# A nanobody against archaeal Rpo5

The target was Rpo5, a subunit of the DNA-directed RNA polymerase of Archaea. The site lay where helices and loops met a stretch of β-strand, and it offered a hydrophobic patch bordered by polar and positively charged side chains.

Target sequence: MKKGKVSIHEHGLVPRHEIMEGGEVKELLEKYKIKKEQLPKIKSSDPVIKEIKAVMGDVVKIKRRSRTAGKFISYRLVIE

Starting nanobody (VHH) sequence: QLQLVESGGGLVQAGGSLRLSCTASGRADIMGWFRQGPGKEREFVASIIVPLDITYYADSVKGRFTISRDNAKNTLYLQMNSLKSEDTAVYYCAKGIISSSGPHYTSASAFDVWGKGTRVTVSS

The predicted pose of the binder on its target:
């Protein structure tokens, strides 16, 4: 069976995923007074995590841009 | 321009459910819900650190209430399940900016802007 047509139509920009440097992670955790394990999780098996070659224990910063709402940043801890 | 507008309050029987909504404008680092019951001081219910999606709950509501948000609509929600008569209160939405001082995610002092409140009455 042939699967459906793949669509690439999005809100104009694909979110940017990047691995945070250790110093940047430390600053984030200190700013919000949280532990790394409190961050929302993303699996190492996630296609985008494989693409950027992030590994368990890395923190991934996700950047989105909206013309009306400005820049949105979220964070994920890579887990198995 | 309105900053925070709550809705979804009402009368519900014990054991029932309600979902509160809070439509916000402007930036927030933290959003949350507080409540004030008859003859009581305002107390913390739940909060969320907006860029981190980290949540906090008062012990009295943990497991029964869920805080969440919809970034596309800039809307904060409080799903309230297994309601009890002691949940009767006016519920306030609040938001704040964390950038300057040590954050207290469960304290009213972390929040700068407050809604008018929406009344929830739980009958036995």
């Amino acid at each position: 069976m042939k699967k459906g047509k793949v669509s690439i139509h999005e809100h104009g920009l694909v979110p940017r995923h990047e691995i945070m440097e250790g110093g940047e992670v430390k600053e984030l955790l200190e700013k919000y007074k949280i532990k790394k394990e409190q961050l929302p999780k993303i699996k190492s098996s996630d296609p985008v995590i494989k693409e950027i070659k992030a590994v368990m224990g890395d923190v991934v910063k996700i950047k989105r841009r909206s013309r009306t709402a400005g820049k949105f940043i979220s964070y994920r801890l890579v887990i198995e | 321009q309105l900053q925070l507008v709550e809705s979804g309050g009402g009368l519900v029987q014990a054991g029932g459910s309600l979902r509160l909504s809070c439509t916000a404008s402007g930036r927030a680092d933290i959003m949350g819900w507080f409540r004030q019951g008859p003859g009581k001081e305002r107390e913390f219910v739940a909060s969320i650190i907006v860029p981190l999606d980290i949540t906090y709950y008062a012990d009295s509501v943990k497991g029964r209430f869920t805080i969440s948000r919809d970034n596309a609509k800039n809307t904060l929600y409080l799903q309230m399940n297994s309601l009890k008569s002691e949940d009767t209160a006016v519920y306030y939405c609040a938001k704040g900016i964390i950038s300057s001082s040590g954050p207290h995610y469960t304290s009213a002092s972390a929040f700068d802007v407050w809604g008018k409140g929406t009344r929830v009455t739980v009958s036995s």

Residues were numbered sequentially along each chain, without an antibody numbering scheme. All structures and binding outcomes came from prediction, and none was measured. Each candidate was made from, and compared with, the best design so far, called the reference.

In the starting model, the binder's CDR2 region supplied most of the interface. Its Leu52 sat among target Leu28, Tyr32, Ile34, Leu39 and Tyr75, while its Ile49 and Pro51 rested against target Tyr32. Binder Asp53 paired with target Arg76, and binder Ile54 and Tyr56 met target Gln38. From CDR3, Ile98 touched target Tyr32, Tyr105 hydrogen-bonded to that residue's backbone, and Pro103 lay against target Lys33.

## CDR2 and the surroundings of target Tyr32

The first candidate changed binder Ile49 to Phe and Tyr56 to Asn, and it was predicted to destabilize the complex. These positions, on opposite flanks of CDR2, had provided packing against target Tyr32 and a hydrogen bond to target Gln38. The candidate could not be placed reliably, so its contacts were unknown. Phe may have been too bulky or Asn too short, but the two effects could not be separated. Neither mutation was kept.

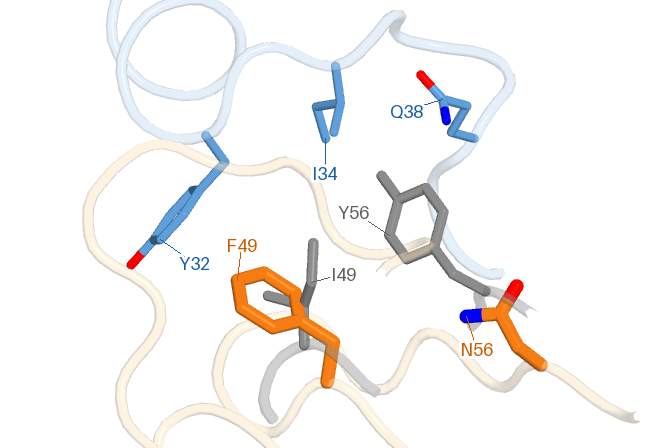
Binder Ile49 to Phe and Tyr56 to Asn near target Tyr32, Ile34 and Gln38, with old side chains in gray, new ones in orange and target residues in blue. The close-ups each come from a single predicted structure, whose polar contacts are dashed; the text follows the consensus of the predictions, so the two can differ.

Changing binder Pro51 to Tyr, in the CDR2 turn, left predicted stability about the same. Proline had rested on target Tyr32, whereas tyrosine only grazed target Tyr32, Ile73, Ser74 and Tyr75. The larger ring apparently reached more of the surface without fitting snugly anywhere. The starting design remained the reference.

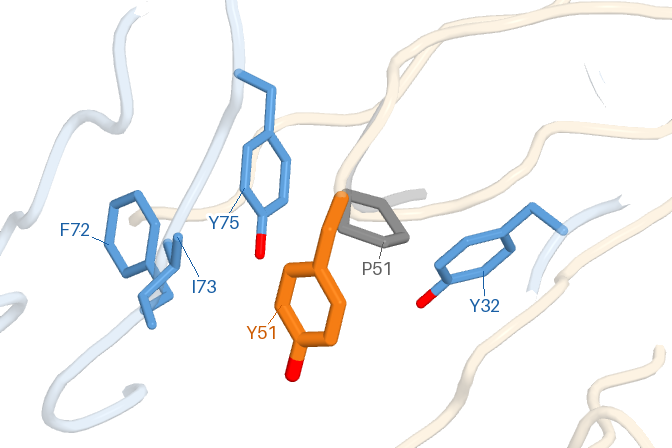
Binder Pro51 to Tyr, with target Tyr32, Phe72, Ile73 and Tyr75.

Binder Asp53 to Glu, together with Ile98 to Val, was predicted to stabilize the complex. Glu53 retained the salt bridge to target Arg76, and Val98 in CDR3 still leaned on target Tyr32, so the contacts did not explain the gain. A longer acid might meet arginine at a more comfortable angle, but neither mutation was tested alone. Both entered the reference.

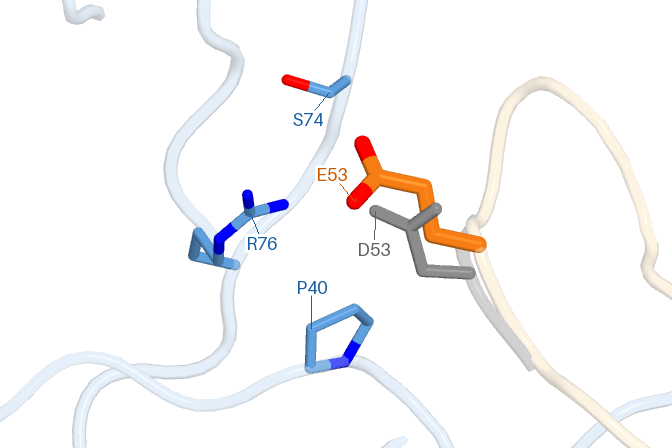
Binder Asp53 to Glu, with target Pro40, Ser74 and Arg76.

## The hydrophobic patch and its rim

The next candidate combined binder Leu52 to Phe with Ile54 to Thr, and the predicted destabilization was large. Leu52 had occupied the middle of the hydrophobic patch, with Ile54 beside it against target Ile34 and Gln38. No trustworthy arrangement emerged for the candidate. A rigid ring might have crowded the patch, or a hydroxyl might have been poorly accommodated at its edge. The pair was discarded.

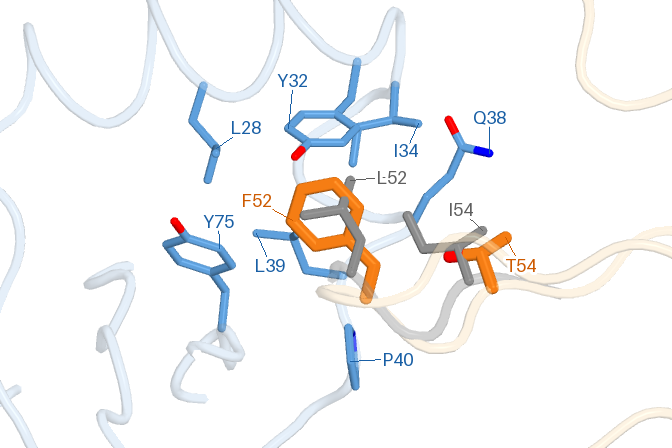
Binder Leu52 to Phe and Ile54 to Thr, with target Leu28, Tyr32, Ile34, Gln38, Leu39 and Tyr75.

On its own, binder Ile54 to Val was predicted to stabilize the complex. The side chain stayed against target Gln38 but exchanged its contact with target Ile34 for one with Leu39. Valine keeps the branched, nonpolar character of isoleucine with one carbon fewer, which may have let the loop settle more easily. Val54 was carried forward.

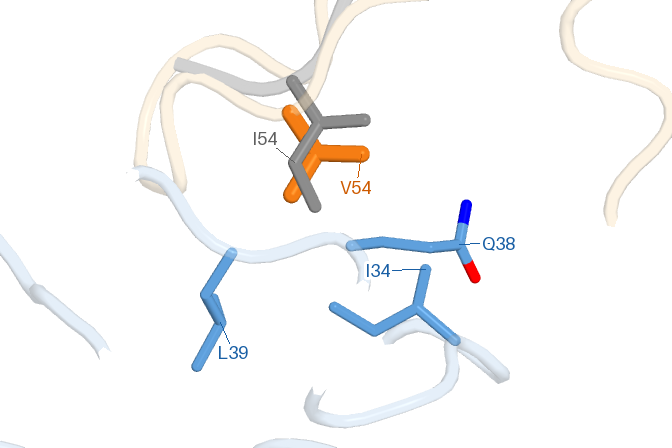
Binder Ile54 to Val, with target Ile34, Gln38 and Leu39.

Mutating binder Pro51 to Glu stabilized the complex in the prediction. Where proline had only touched target Tyr32, glutamate formed a salt bridge with target Lys31 and hydrogen bonds to target Tyr32 and Tyr75, while also lying against both tyrosines. The likely benefit was a carboxylate within reach of a positive charge and hydroxyl donors, which tyrosine at this position had not exploited. This candidate became the reference.

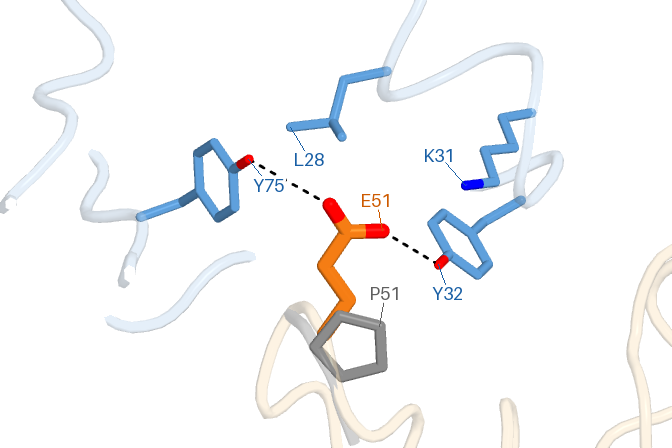
Binder Pro51 to Glu, with target Leu28, Lys31, Tyr32 and Tyr75.

Binder Val54 to Ile, which restored the starting residue, was predicted to destabilize the complex. Isoleucine kept valine's contacts with target Gln38 and Leu39 and added target Ile34. Touching more of the target was evidently no guarantee of a better fit, and the preference for valine had now appeared with either Pro or Glu at binder position 51. Val54 stayed.

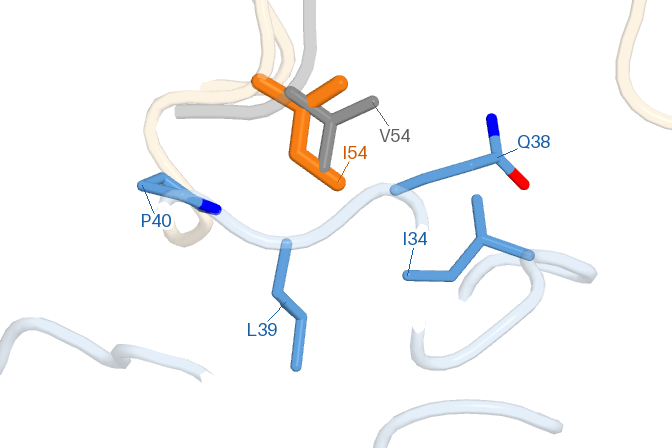
Binder Val54 to Ile, with target Ile34, Gln38, Leu39 and Pro40.

## Across CDR2 and CDR3

A candidate carrying binder Ile49 to Glu and Glu53 to Ala was predicted to destabilize the complex severely. In the reference, Ile49 lay against target Tyr32, and Glu53 both paired with target Arg76 and hydrogen-bonded to target Ser74. The candidate had no dependable placement. It put a charge at a nonpolar contact and removed one from a salt bridge, and either change could have been costly. Both were dropped.

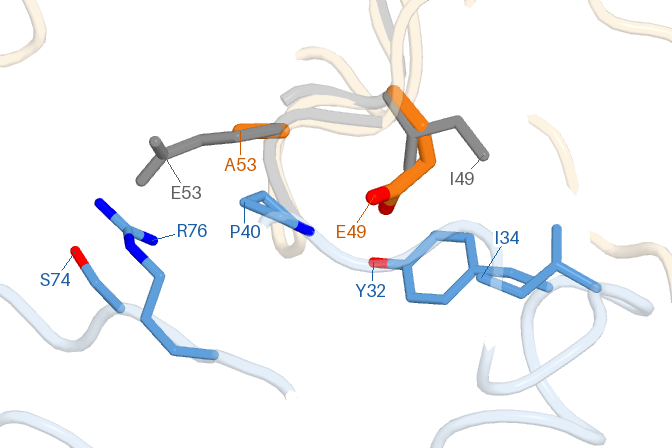
Binder Ile49 to Glu and Glu53 to Ala, laid onto the earlier design's pose, with target Tyr32, Ile34, Ser74 and Arg76.

With binder His104 to Asn, in CDR3, predicted stability was essentially unchanged. Neither side chain made a lasting contact with the target, which probably explained the indifference. The reference kept His104.

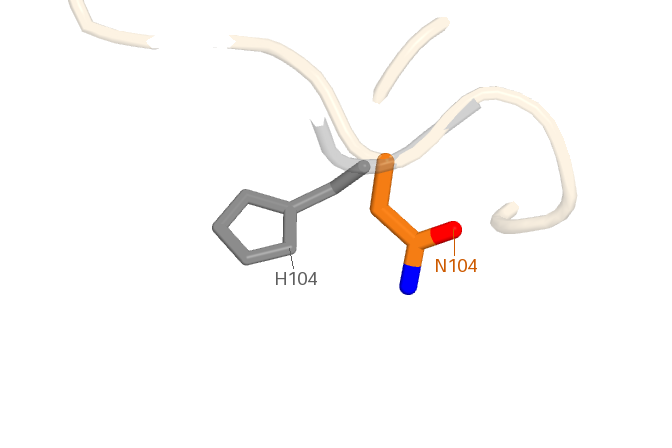
Binder His104 to Asn, with no target residue close enough to be drawn.

Binder Glu53 to Phe with Tyr56 to Asn brought a large predicted destabilization. Phe53 lost the polar links to target Ser74 and Arg76 and merely brushed target Pro40 and Phe72. Asn56 lost the hydrogen bond to target Gln38 and found no consistent partner. Both losses plausibly contributed, in unknown proportions, and the reference stood.

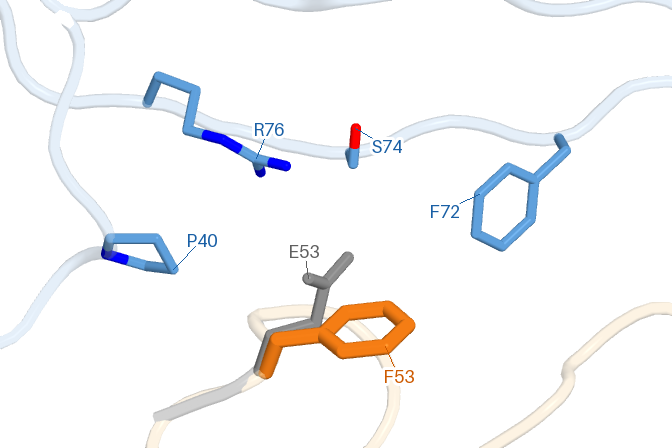
Binder Glu53 to Phe, with target Pro40, Phe72, Ser74 and Arg76.

Binder Leu52 to Thr was predicted neither to stabilize nor to destabilize the complex appreciably. Threonine still met target Leu28, Tyr32, Ile34 and Leu39, giving up only Tyr75. Its methyl group may have preserved enough packing, so even this central position seemed to tolerate a smaller, partly polar residue. Leu52 was retained.

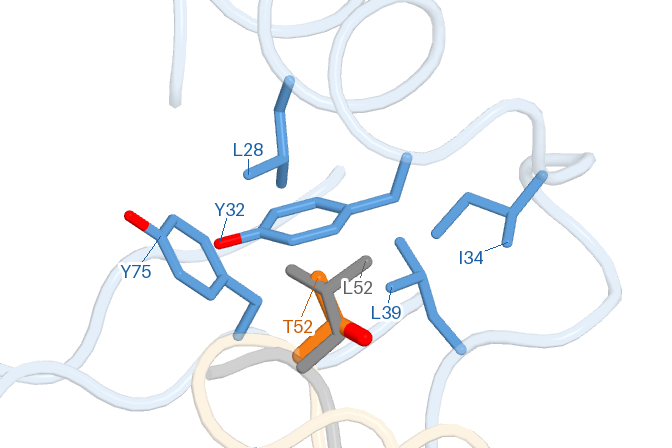
Binder Leu52 to Thr, with target Leu28, Tyr32, Ile34, Leu39 and Tyr75.

## The target stretch from Lys31 to Gln38

Changing binder Tyr56 to Asp was predicted to destabilize the complex. The hydrogen bond to target Gln38 disappeared, and aspartate made no persistent contact in its place. The short side chain probably could not span the gap that tyrosine had crossed. The mutation was not kept.

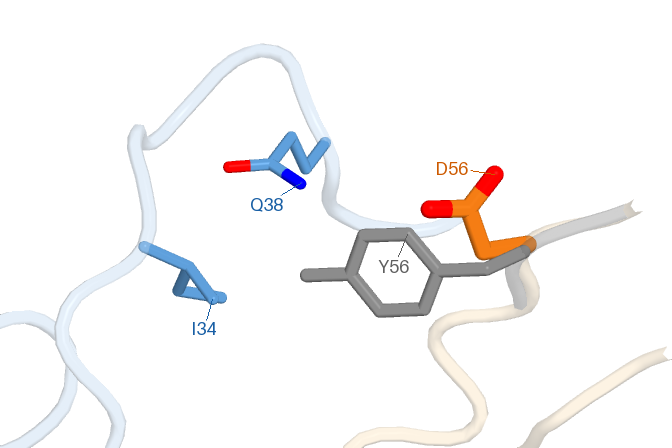
Binder Tyr56 to Asp, with target Ile34 and Gln38.

For binder Ile49 to Met, the prediction was a strongly destabilized complex. Methionine still lay against target Tyr32 and also reached target Ile34, so the contacts did not account for the drop. One possibility was that the compact, β-branched isoleucine supported the loop in a way that a flexible chain could not. That would also fit the earlier candidates with Phe or Glu here, although each carried a second mutation. Ile49 remained.

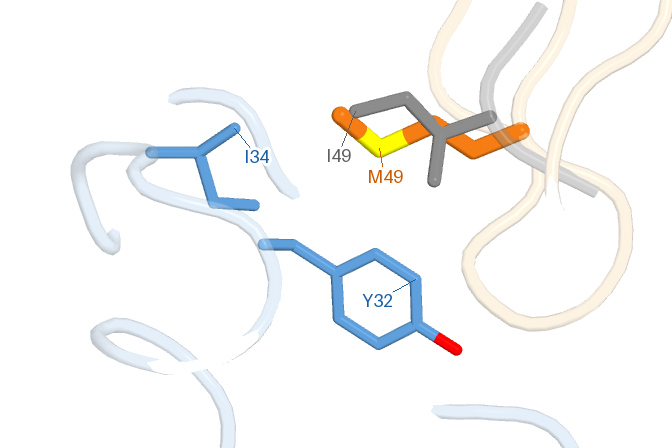
Binder Ile49 to Met, with target Tyr32 and Ile34.

Binder Glu51 to Ser destabilized the modelled complex. Serine kept a hydrogen bond to target Tyr32, but it lost the salt bridge to target Lys31, the hydrogen bond to target Tyr75 and the packing against both rings. This suggested that polarity alone fell short of glutamate's reach and charge. The reference kept Glu51.

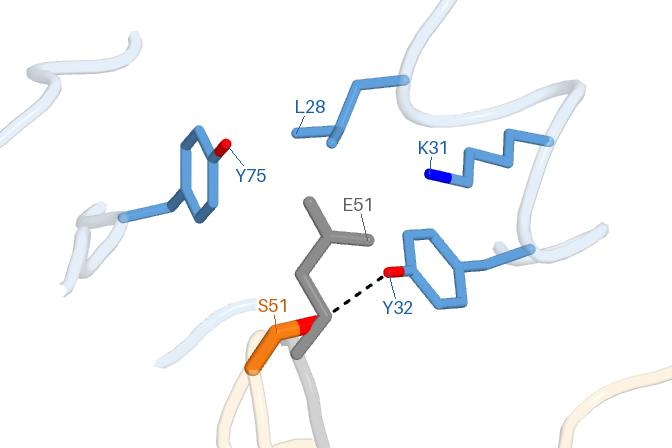
Binder Glu51 to Ser, with target Leu28, Lys31, Tyr32 and Tyr75.

In CDR3, binder Ser101 to Asp made little difference to predicted stability. Serine had no regular target partner, and aspartate only skimmed target Lys33. Elsewhere, the backbones of binder Ser99 and Gly102 gained hydrogen bonds to Lys33, and binder Tyr105 settled against target Tyr32. These additions brought no clear benefit, perhaps because exposed hydrogen bonds compete with water. The mutation was not carried forward.

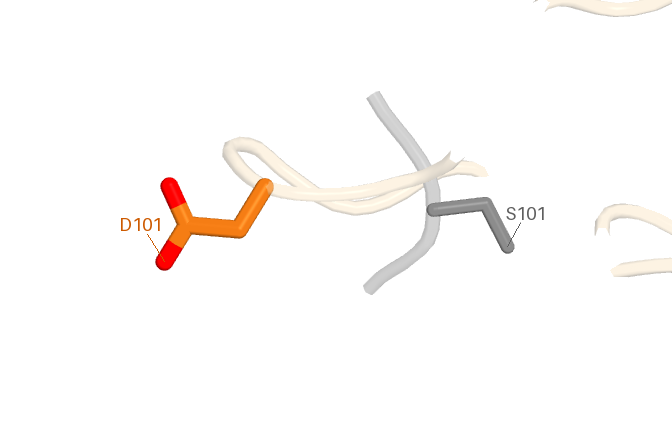
Binder Ser101 to Asp, with the old binder laid onto the new pose and no target residue near enough to be drawn.

Binder Tyr56 to Ser was predicted to destabilize the complex. The hydrogen bond to target Gln38 gave way to a glancing contact, and other parts of the interface shifted. Binder Glu51 lost its salt bridge to target Lys31 and its packing against target Tyr32, while binder Leu52 lost touch with target Ile34. The backbones of binder Ser100 and Gly102 gained hydrogen bonds to target Lys33, and binder Tyr105 reached target Ile34, apparently without compensating. Tyr56 may therefore have helped to position the whole of CDR2, and it was retained.

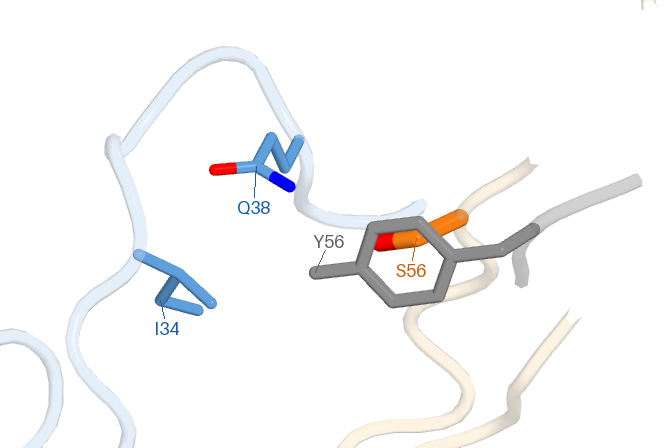
Binder Tyr56 to Ser, with target Ile34 and Gln38.

## The whole interface

The best design was the reference established by Pro51 to Glu, which also carried Asp53 to Glu, Ile54 to Val and Ile98 to Val. It was predicted to form a far more stable complex than the starting nanobody, with moderate confidence in the modelled interface.

Final nanobody sequence: QLQLVESGGGLVQAGGSLRLSCTASGRADIMGWFRQGPGKEREFVASIIVELEVTYYADSVKGRFTISRDNAKNTLYLQMNSLKSEDTAVYYCAKGIVSSSGPHYTSASAFDVWGKGTRVTVSS

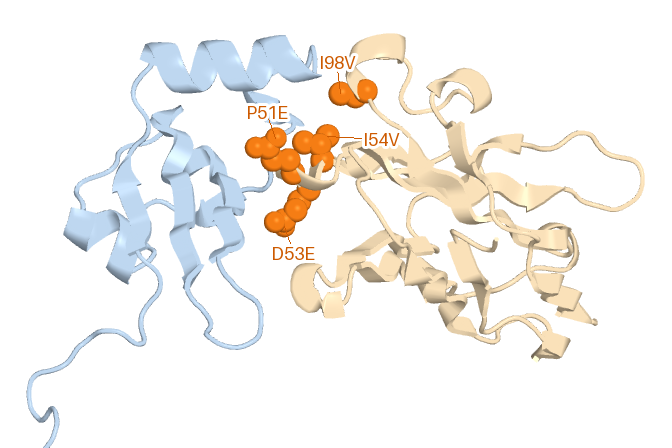
The whole final complex, with the target in pale blue, the binder in pale orange and the side chains that differ from the start as orange spheres.

The predictions favored a binder whose CDR2 placed compact side chains on the hydrophobic patch: Ile at 49 against target Tyr32, Leu at 52 with Thr tolerated, and Val rather than Ile at 54. Around that core, they favored side chains long enough to reach polar partners: Glu at 51 for target Lys31, Tyr32 and Tyr75, an acid at 53 for target Arg76, and Tyr at 56 for target Gln38. Binder Val98, Pro103 and Tyr105 added contacts at target Tyr32 and Lys33, and framework Asn71 touched target Phe72, while the mutations tried at binder positions 101 and 104 made little difference.

The predictions disfavored Met at binder position 49, Ser in place of Glu at 51, and short side chains at 56. Phe or Glu at 49, Phe at 52, Ala or Phe at 53 and Thr at 54 also appeared in poorer candidates, though only alongside another mutation. Overall, they favored a match in size and charge at each position over simply touching more of the target.